# An antibody Fv against a Pontibacter STAS/SEC14 protein

The surface covered by this Fv lay on a STAS/SEC14 domain-containing protein from Pontibacter. It comprised the last helix and C-terminus, two neighboring strands and their adjoining loops.

Target sequence: MSNIQEHANLKSPIAVAKTDCYELLYREDFNRIYFKIIGFWKNAGVVPDITKDLDKALELTAAGFSLLADMSGMVTHPQELNELHTQLQKRLLTAGLAYGAYIESTDKIANFQLEQTIQTSQINLKPFKSHLEAEEWLRNITAL

Starting Fv: VH: EVQLVESGGGLVQPGGSLRLSCAASGFTFGNNGMHWVRQAPGKGLEWVASIRPSLGAIYYADSVKGRFTISADTSKNTAYLQMNSLRAEDTAVYYCARRSEHNDGFYWGQGTLVTVSS VL: DIQMTQSPSSLSASVGDRVTITCRASQSIYNFLAWYQQKPGKAPKLLIYSASRLESGVPSRFSGSRSGTDFTLTISSLQPEDFATYYCQQQASAPLTFGQGTKVEIK

In silico complex, binder last:
């Protein structure tokens, strides 16, 4: 079962950033950014390098890259951070994001916050309940 | 310069077979998905099949499943569509396409006509 | 399968007119939609990707928008070279289905 459903030899991800508030990884074999949002951010000051770190990840991508955004550990952020989230999403879209998936938070208010920012940015993100479902969808649609 | 050139179209009787080719240049075929889309005369566009050789991924529309086979020869930078048990409703211009730079739209070849008629 | 219902099937318009073409998806496809232009005897040409993003080299009089499962292609001021058939295509799941097309003709 697993060998039939797996891609060929998986390469180690490139760790672009790992902080208490977020993680950024890039997988060259999938041309995919993995972006994990972690916990509560009291203000933009706890993520001073996030835009620079995203730019580093984007420099590794080829045209038509995909995104798996893991929001499962996100707790609702202050509303003033909506603009930061929107700008990060617009940066991904402008850089040529083809397909994006995100894993919903268990915090329903955080999910509503995310949906509002996605509506503003117009980023191509599809919600999923689990990492497995998100990864399967991305694998199938990018294989086309 | 990226180019897609279809060939192999022609007149064939119902129940017959035909093999289409799509020769690609200006990009590496194995790392890119290739698609066949058809257009019956005076009608709209219908997706037929897709292949991405580097991932071993193959997909078919229900209307052709079991009758058509998509394949690729990466050493020749060419995709193929083997069409068996052809029917009158398979009459169409067959386009070869690849994903755009943004990977969410198609760039197209010029097409090859297949006519299935007695 | 996701069905794409495109309307109108045809329209007549004059040079300078504002033209609007609509596609409705049978289920959510988010922003995964492309628009194509096709002239007689020619292959389709990509106009819009990701519902609203203009392809390189496409004139700015073309625009795309989304409201829920409804998608709109707008030509703000129709030009002689814009008389063609237009198609939408959903990009969210296989099969990657097309709308039925809209033929834009000279009035």
């Amino acid at each position: 079962m697993s060998n039939i459903q797996e891609h060929a030899n998986l390469k180690s991800p490139i760790a672009v950033a790992k902080t208490d508030c977020y993680e950024l990884l890039y997988r060259e074999d999938f041309n995919r950014i993995y972006f994990k949002i972690i916990g509560f951010w009291k203000n933009a000051g706890v993520v001073p390098d996030i835009t620079k770190d995203l730019d580093k990840a984007l420099e590794l991508t080829a045209a038509g890259f995909s995104l798996l955004a893991d929001m499962s550990g996100m707790v609702t952020h202050p509303q003033e951070l909506n603009e930061l989230h929107t700008q990060l999403q617009k940066r991904l879209l402008t850089a040529g994001l083809a397909y994006g998936a995100y894993i919903e938070s268990t915090d329903k208010i955080a999910n509503f916050q995310l949906e509002q920012t996605i509506q503003t940015s117009q980023i191509n993100l599809k919600p999923f309940k689990s990492h497995l479902e998100a990864e399967e969808w991305l694998r199938n649609i990018t294989a086309l | 310069e990226v180019q897609l050139v279809e060939s192999g179209g022609g007149l064939v009787q119902p129940g017959g077979s035909l093999r289409l080719s799509c020769a690609a240049s200006g990009f590496t075929f194995g790392n890119n998905g290739m698609h066949w889309v058809r257009q019956a005369p005076g009608k709209g566009l219908e997706w037929v099949a897709s292949i991405r050789p580097s991932l071993g991924a193959i997909y078919y529309a229900d209307s052709v499943k079991g009758r058509f086979t998509i394949s690729a020869d990466t050493s020749k930078n060419t995709a193929y569509l083997q069409m068996n048990s052809l029917r009158a409703e398979d009459t169409a211009v067959y386009y070869c396409a690849r994903r755009s730079e943004h990977n969410d739209g198609f760039y197209w070849g010029q097409g090859t006509l297949v006519t299935v008629s007695s | 399968d996701i069905q794409m219902t495109q309307s109108p099937s045809s329209l007549s318009a004059s040079v300078g007119d504002r033209v609007t073409i609509t596609c409705r998806a049978s289920q959510s496809i988010y922003n995964f939609l492309a628009w194509y232009q096709q002239k007689p005897g020619k292959a389709p040409k990509l106009l819009i990707y990701s519902a609203s993003r203009l392809e390189s080299g496409v004139p700015s009089r073309f625009s795309g928008s989304r409201s829920g499962t409804d998608f709109t292609l707008t030509i703000s001021s129709l030009q002689p070279e814009d008389f063609a058939t237009y198609y939408c295509q959903q990009q969210a799941s296989a099969p990657l289905t097309f709308g039925q097309g809209t033929k834009v003709e000279i009035k």

Binding was never measured; all structures and outcomes were computed predictions. Residues are numbered sequentially along each chain, and antibody residues are marked VH or VL.

Initially, VH surrounded the target's tail, from Asn140 to the terminal Leu144, while VL lay across target Tyr99, Asn124, Lys126 and Trp137.

## CDR-H3 and the adjoining VL loops

The first candidate combined VH histidine 102 to arginine, VH aspartate 104 to leucine and VL serine 93 to glutamine. The old residues only grazed the target: the histidine at Gly64, Gly96 and Ala98, the aspartate at Tyr99 and Asn124, and the serine at Ile141. The predicted outcome was a gain in binding, and this became the baseline, the design against which the next candidates were built and judged.

The pose shifted. VH Leu104 packed against target Tyr99 and Ile141, VL Phe32 reached Ile141, and VH Arg99 lost contact with Tyr99. The other two new side chains remained peripheral. Replacing a charge with a hydrocarbon beside nonpolar residues plausibly helped, although that substitution was not tested alone.

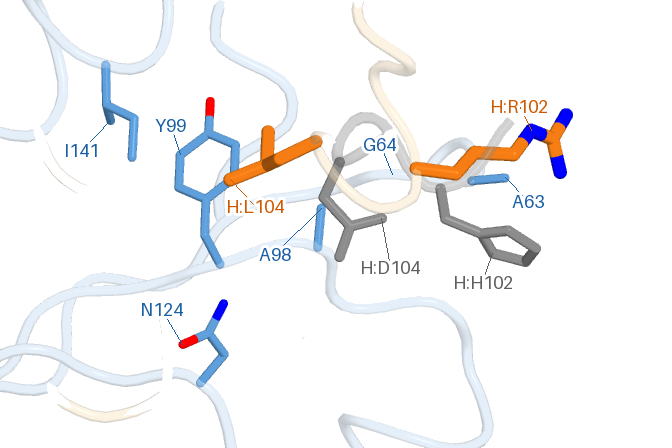
VH histidine 102 to arginine and aspartate 104 to leucine, with old side chains gray, new ones orange, and target residues including Gly64, Tyr99 and Ile141 blue. These views use one predicted model apiece and draw its polar contacts as dashes; the discussion ignores those that don't recur across predictions.

VH asparagine 103 to histidine altered a residue that now had no stable target contact. Calculations indicated that it was neutral toward complex formation, and it was not kept. The histidine only brushed target Ala98, probably too lightly to matter.

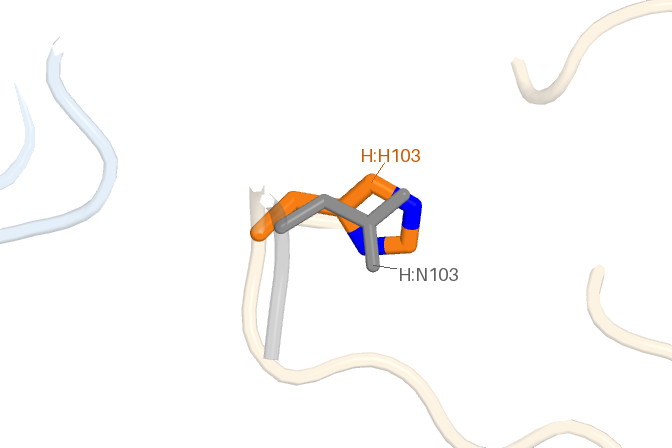
VH asparagine 103 to histidine, with no target residue near enough to show.

VH arginine 99 to threonine replaced a residue that hydrogen-bonded to the backbone of target Ile141 and Leu144 and lay against Leu144. It made for a far worse predicted binder. The complex could not be placed reliably. Arginine's length and positive charge probably suited the exposed carbonyls at the helix end and the nearby terminal carboxylate; threonine offered neither property.

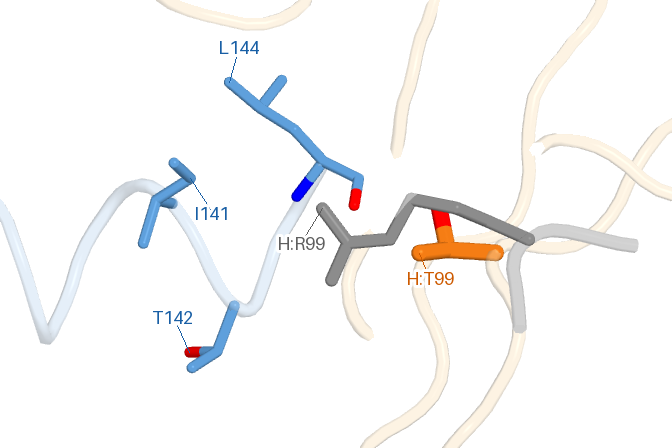
VH arginine 99 to threonine beside target Ile141, Thr142 and Leu144.

VL serine 50 to lysine lengthened a residue that skimmed target Ala98 and Asn124. It was likely a major setback. The lysine hydrogen-bonded to the Ala98 backbone and packed against Asn124, so the contacts did not explain the loss. Partly burying a charge may have cost more than they returned.

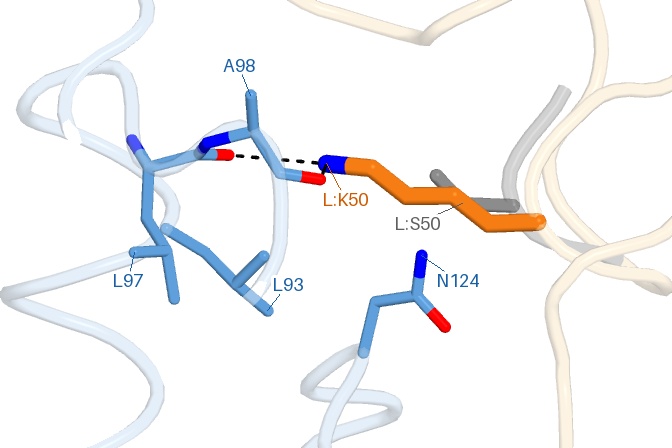
VL serine 50 to lysine near target Leu93, Ala98 and Asn124.

The next candidate joined VH leucine 55 to alanine, VH arginine 99 to glutamate and VL leucine 96 to serine. The VH leucine had covered target Thr142 and Ala143, the arginine had held Ile141 and Leu144, and the VL leucine had touched Leu144. Set against the baseline, its computed binding was far inferior. No dependable pose emerged. Charge reversal near the C-terminus and lost nonpolar packing could each have contributed.

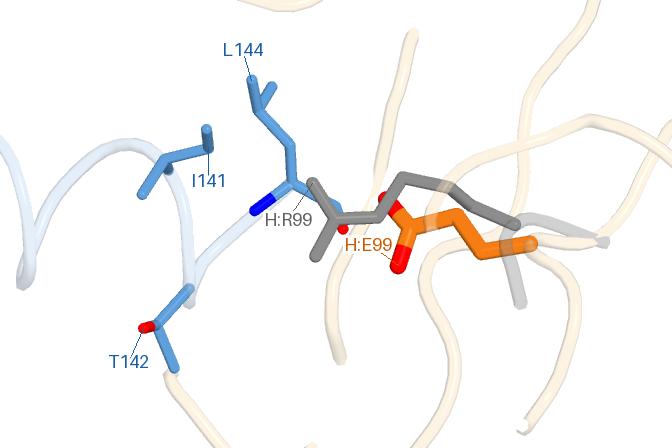
VH arginine 99 to glutamate, laid onto the earlier pose beside target Ile141, Thr142 and Leu144.

Another combined VH arginine 99 to asparagine, VH arginine 102 to histidine and VL tyrosine 30 to threonine. These residues had respectively gripped the target's tail, grazed Ala63, Gly64 and Ala98, and rested on Lys126 and Pro127. The modelled outcome was a large loss of binding. VH Asn99 bonded to Leu144 but not Ile141, and VL Thr30 missed Pro127. Shorter reach at either site may have outweighed contacts gained elsewhere.

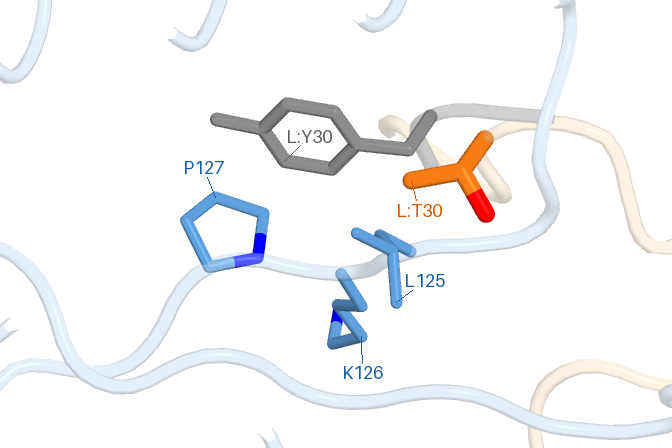
VL tyrosine 30 to threonine beside target Leu125, Lys126 and Pro127.

VH arginine 102 to serine changed only the residue grazing target Ala63, Gly64 and Ala98. Calculations indicated no real effect on complex formation, and the baseline stood. Serine made no lasting contact, suggesting that this arginine contributed little.

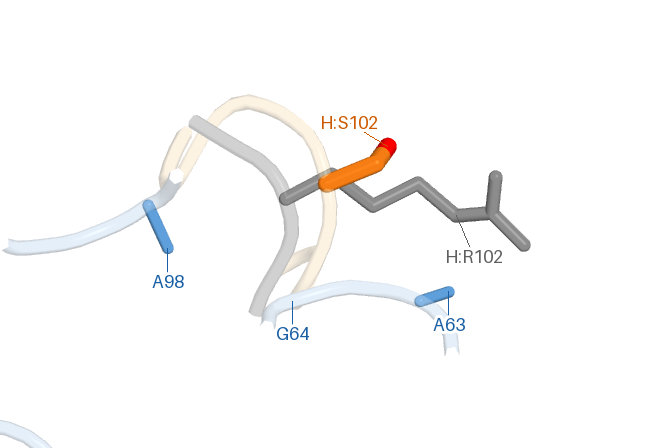
VH arginine 102 to serine near target Ala63, Gly64 and Ala98.

## The aromatic patch and the C-terminal tail

VL phenylalanine 32 to glutamate replaced a ring nestled among target Tyr99, Asn124, Trp137 and Ile141. It made for a much poorer predicted binder. No trustworthy arrangement was found, probably because a carboxylate was ill suited to this largely nonpolar patch.

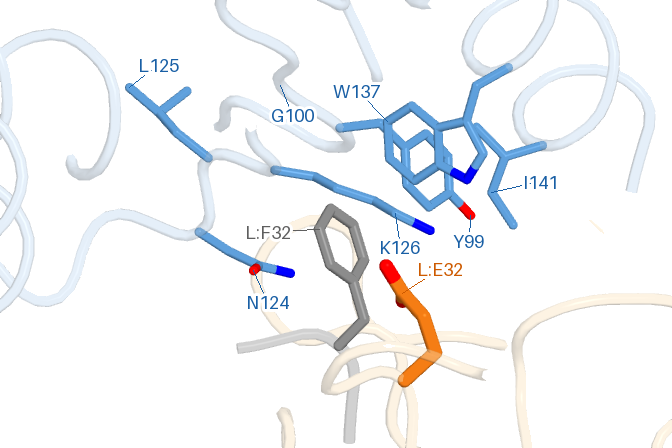
VL phenylalanine 32 to glutamate among target Tyr99, Asn124, Trp137 and Ile141.

VH histidine 35 to tyrosine enlarged a ring resting against target Leu144. This was likely a severe setback. Tyrosine kept the packing and hydrogen-bonded to the Leu144 backbone, but VH Arg99 lost its own bond there. The larger ring may have displaced a more valuable partner.

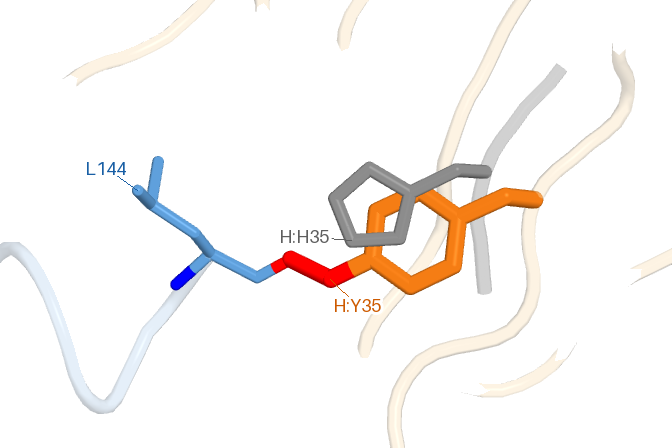
VH histidine 35 to tyrosine beside target Leu144.

VH leucine 55 to phenylalanine changed the residue covering target Thr142 and Ala143. Its predicted binding was indistinguishable from the baseline's, so leucine stayed. The ring covered the same residues, apparently gaining nothing from its extra bulk.

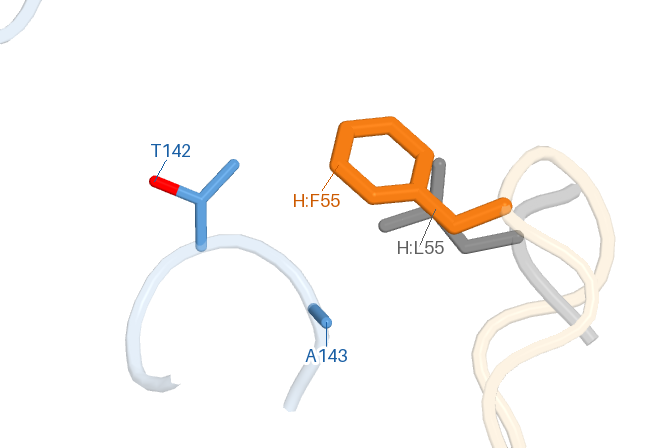
VH leucine 55 to phenylalanine beside target Thr142 and Ala143.

## Along the target's strands

VL serine 52 to valine altered a residue in glancing contact with target Gln122. The computed outcome was a gain in binding, and the candidate became the baseline. Valine packed against Gln122, which also gained a hydrogen bond from VL Asn31. The added methyl groups may have steadied the flexible glutamine for that bond.

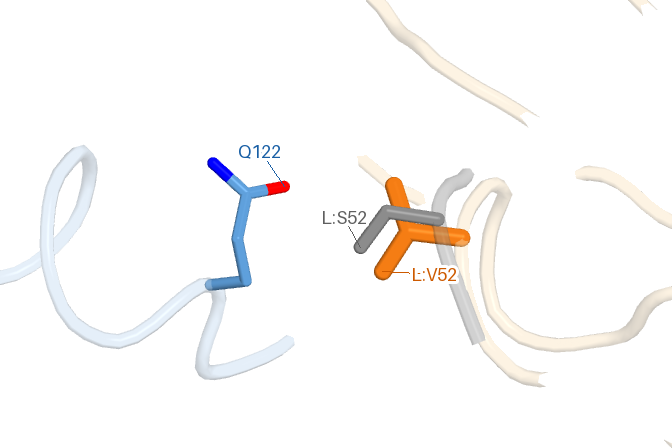
VL serine 52 to valine beside target Gln122.

VH leucine 104 to isoleucine moved the branch point of a side chain lying on target Tyr99. Calculations indicated that it disfavored complex formation. Isoleucine touched Ala98 and Tyr99, and VH Arg99 regained Tyr99, but VH Arg52, Ala57 and Tyr59 lost contacts with target Thr142 or Ala143. Branching nearer the backbone may have tilted VH away from the tail.

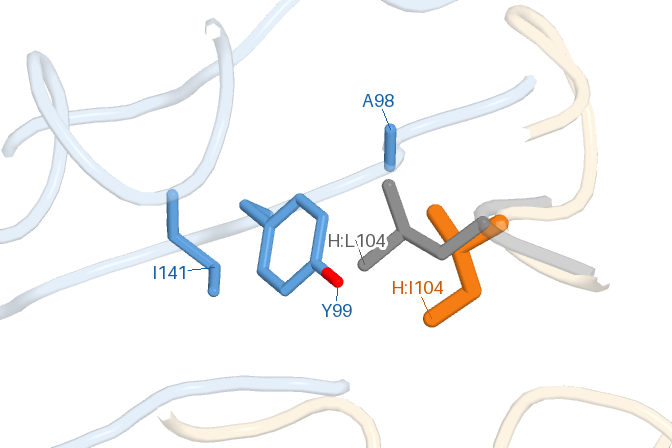
VH leucine 104 to isoleucine near target Ala98, Tyr99 and Ile141.

VL alanine 92 to isoleucine enlarged a residue whose backbone hydrogen-bonded to target Trp137. It made for a better predicted binder and was carried into the baseline. Isoleucine preserved the bond and added packing against Lys126 and Trp137, probably filling space beside the lysine's hydrocarbon stem and the indole ring.

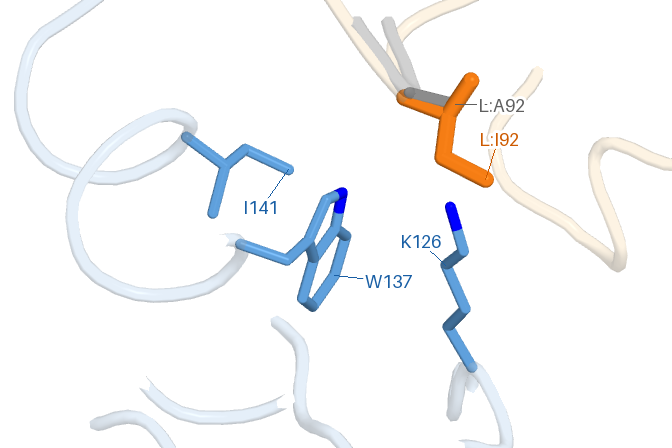
VL alanine 92 to isoleucine near target Lys126, Trp137 and Ile141.

## The helix end and its flanks

One candidate combined VH tyrosine 59 to asparagine, VH arginine 99 to glycine and VH arginine 102 to glutamine. These residues had respectively covered target Ala143 and Leu144, bonded to Ile141 and Leu144, and skimmed the loops around Gly64 and Ala98. The combination was likely a large step backward. VH Gln102 packed against Ala63 and Gly64, but VH Asn59 scarcely reached Leu144 and VH Gly99 held nothing consistently. The loosened tail probably dominated, though no single substitution could be blamed.

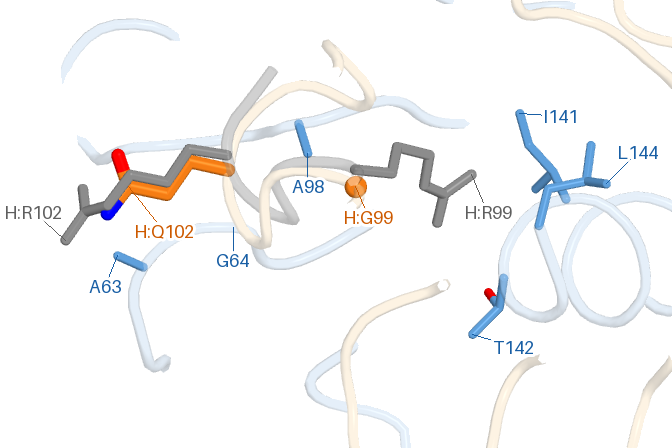
VH arginine 102 to glutamine and arginine 99 to glycine, with target Ala63, Gly64, Ile141 and Leu144.

VH arginine 99 to glutamine exchanged the partner of target Ile141 and Leu144 for a neutral amide. Against the baseline, its modelled binding was greatly inferior. Glutamine lay against Thr142 and made neither backbone bond, while neighboring packing on the tail also lapsed. A fairly long polar side chain was apparently insufficient.

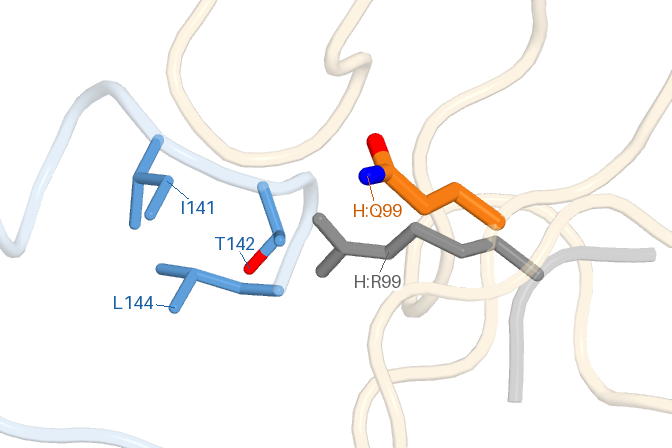
VH arginine 99 to glutamine beside target Ile141, Thr142 and Leu144.

VH arginine 99 to serine offered the same target backbone a small hydroxyl. The predicted outcome was a steep loss of binding. Serine bonded to Leu144 but lacked the packing and the Ile141 bond, again suggesting a need for both reach and charge.

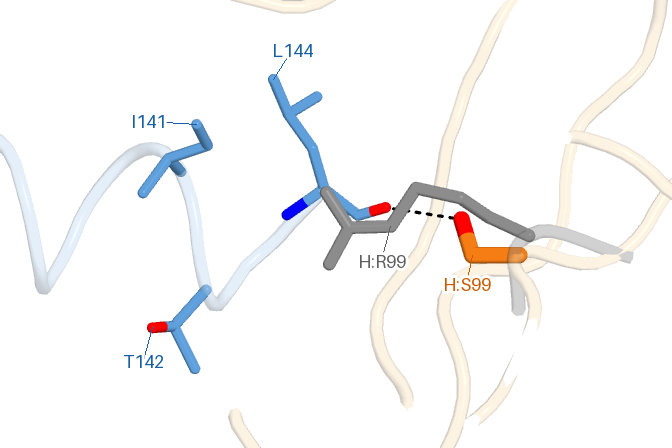
VH arginine 99 to serine beside target Ile141, Thr142 and Leu144.

A further candidate combined VH alanine 57 to glycine, VH leucine 104 to isoleucine and VL tyrosine 30 to aspartate. On the target, the alanine had touched Ala143, the leucine Tyr99 and Ile141, and the tyrosine Lys126 and Pro127. Calculations indicated that the set strongly disfavored complex formation. Its pose remained uncertain. The isoleucine had already been unfavorable alone, and trimming both flanks may have compounded the loss.

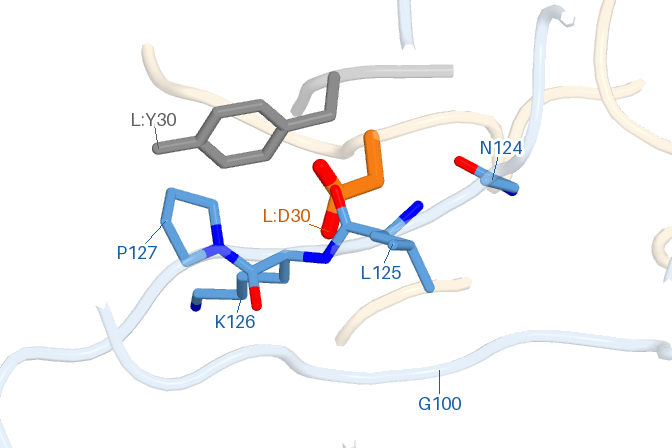
VL tyrosine 30 to aspartate, laid onto the earlier pose near target Asn124, Lys126 and Pro127.

## The interface as a whole

The best design carried VH Arg102 and Leu104 with VL Val52, Ile92 and Gln93. It was predicted to bind far better than the starting Fv, and its interface was modelled with confidence.

Final Fv: VH: EVQLVESGGGLVQPGGSLRLSCAASGFTFGNNGMHWVRQAPGKGLEWVASIRPSLGAIYYADSVKGRFTISADTSKNTAYLQMNSLRAEDTAVYYCARRSERNLGFYWGQGTLVTVSS VL: DIQMTQSPSSLSASVGDRVTITCRASQSIYNFLAWYQQKPGKAPKLLIYSAVRLESGVPSRFSGSRSGTDFTLTISSLQPEDFATYYCQQQIQAPLTFGQGTKVEIK

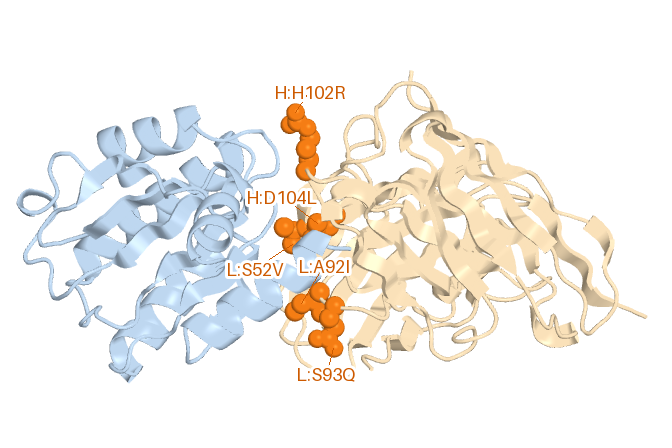
The final complex, with the target pale blue, the Fv pale orange and the substituted side chains as orange spheres.

At the target's tail, the predictions favored arginine at VH 99, bonded to the backbone of both Ile141 and Leu144, with histidine rather than tyrosine at VH 35. Over target Tyr99 and Ile141, they favored nonpolar side chains: phenylalanine at VL 32, and leucine rather than isoleucine at VH 104. Branched hydrocarbons improved on small residues at two sites, valine at VL 52 against target Gln122 and isoleucine at VL 92 against target Lys126 and Trp137.

VH 55, 102 and 103 tolerated the single substitutions tried, while support for the tyrosines at VL 30 and VH 59 came only from their contacts and from combined substitutions. The predictions argued against replacing or crowding VH Arg99, placing glutamate at VL 32 or lysine at VL 50, and accepting new contacts that loosened the hold on the target's C-terminus.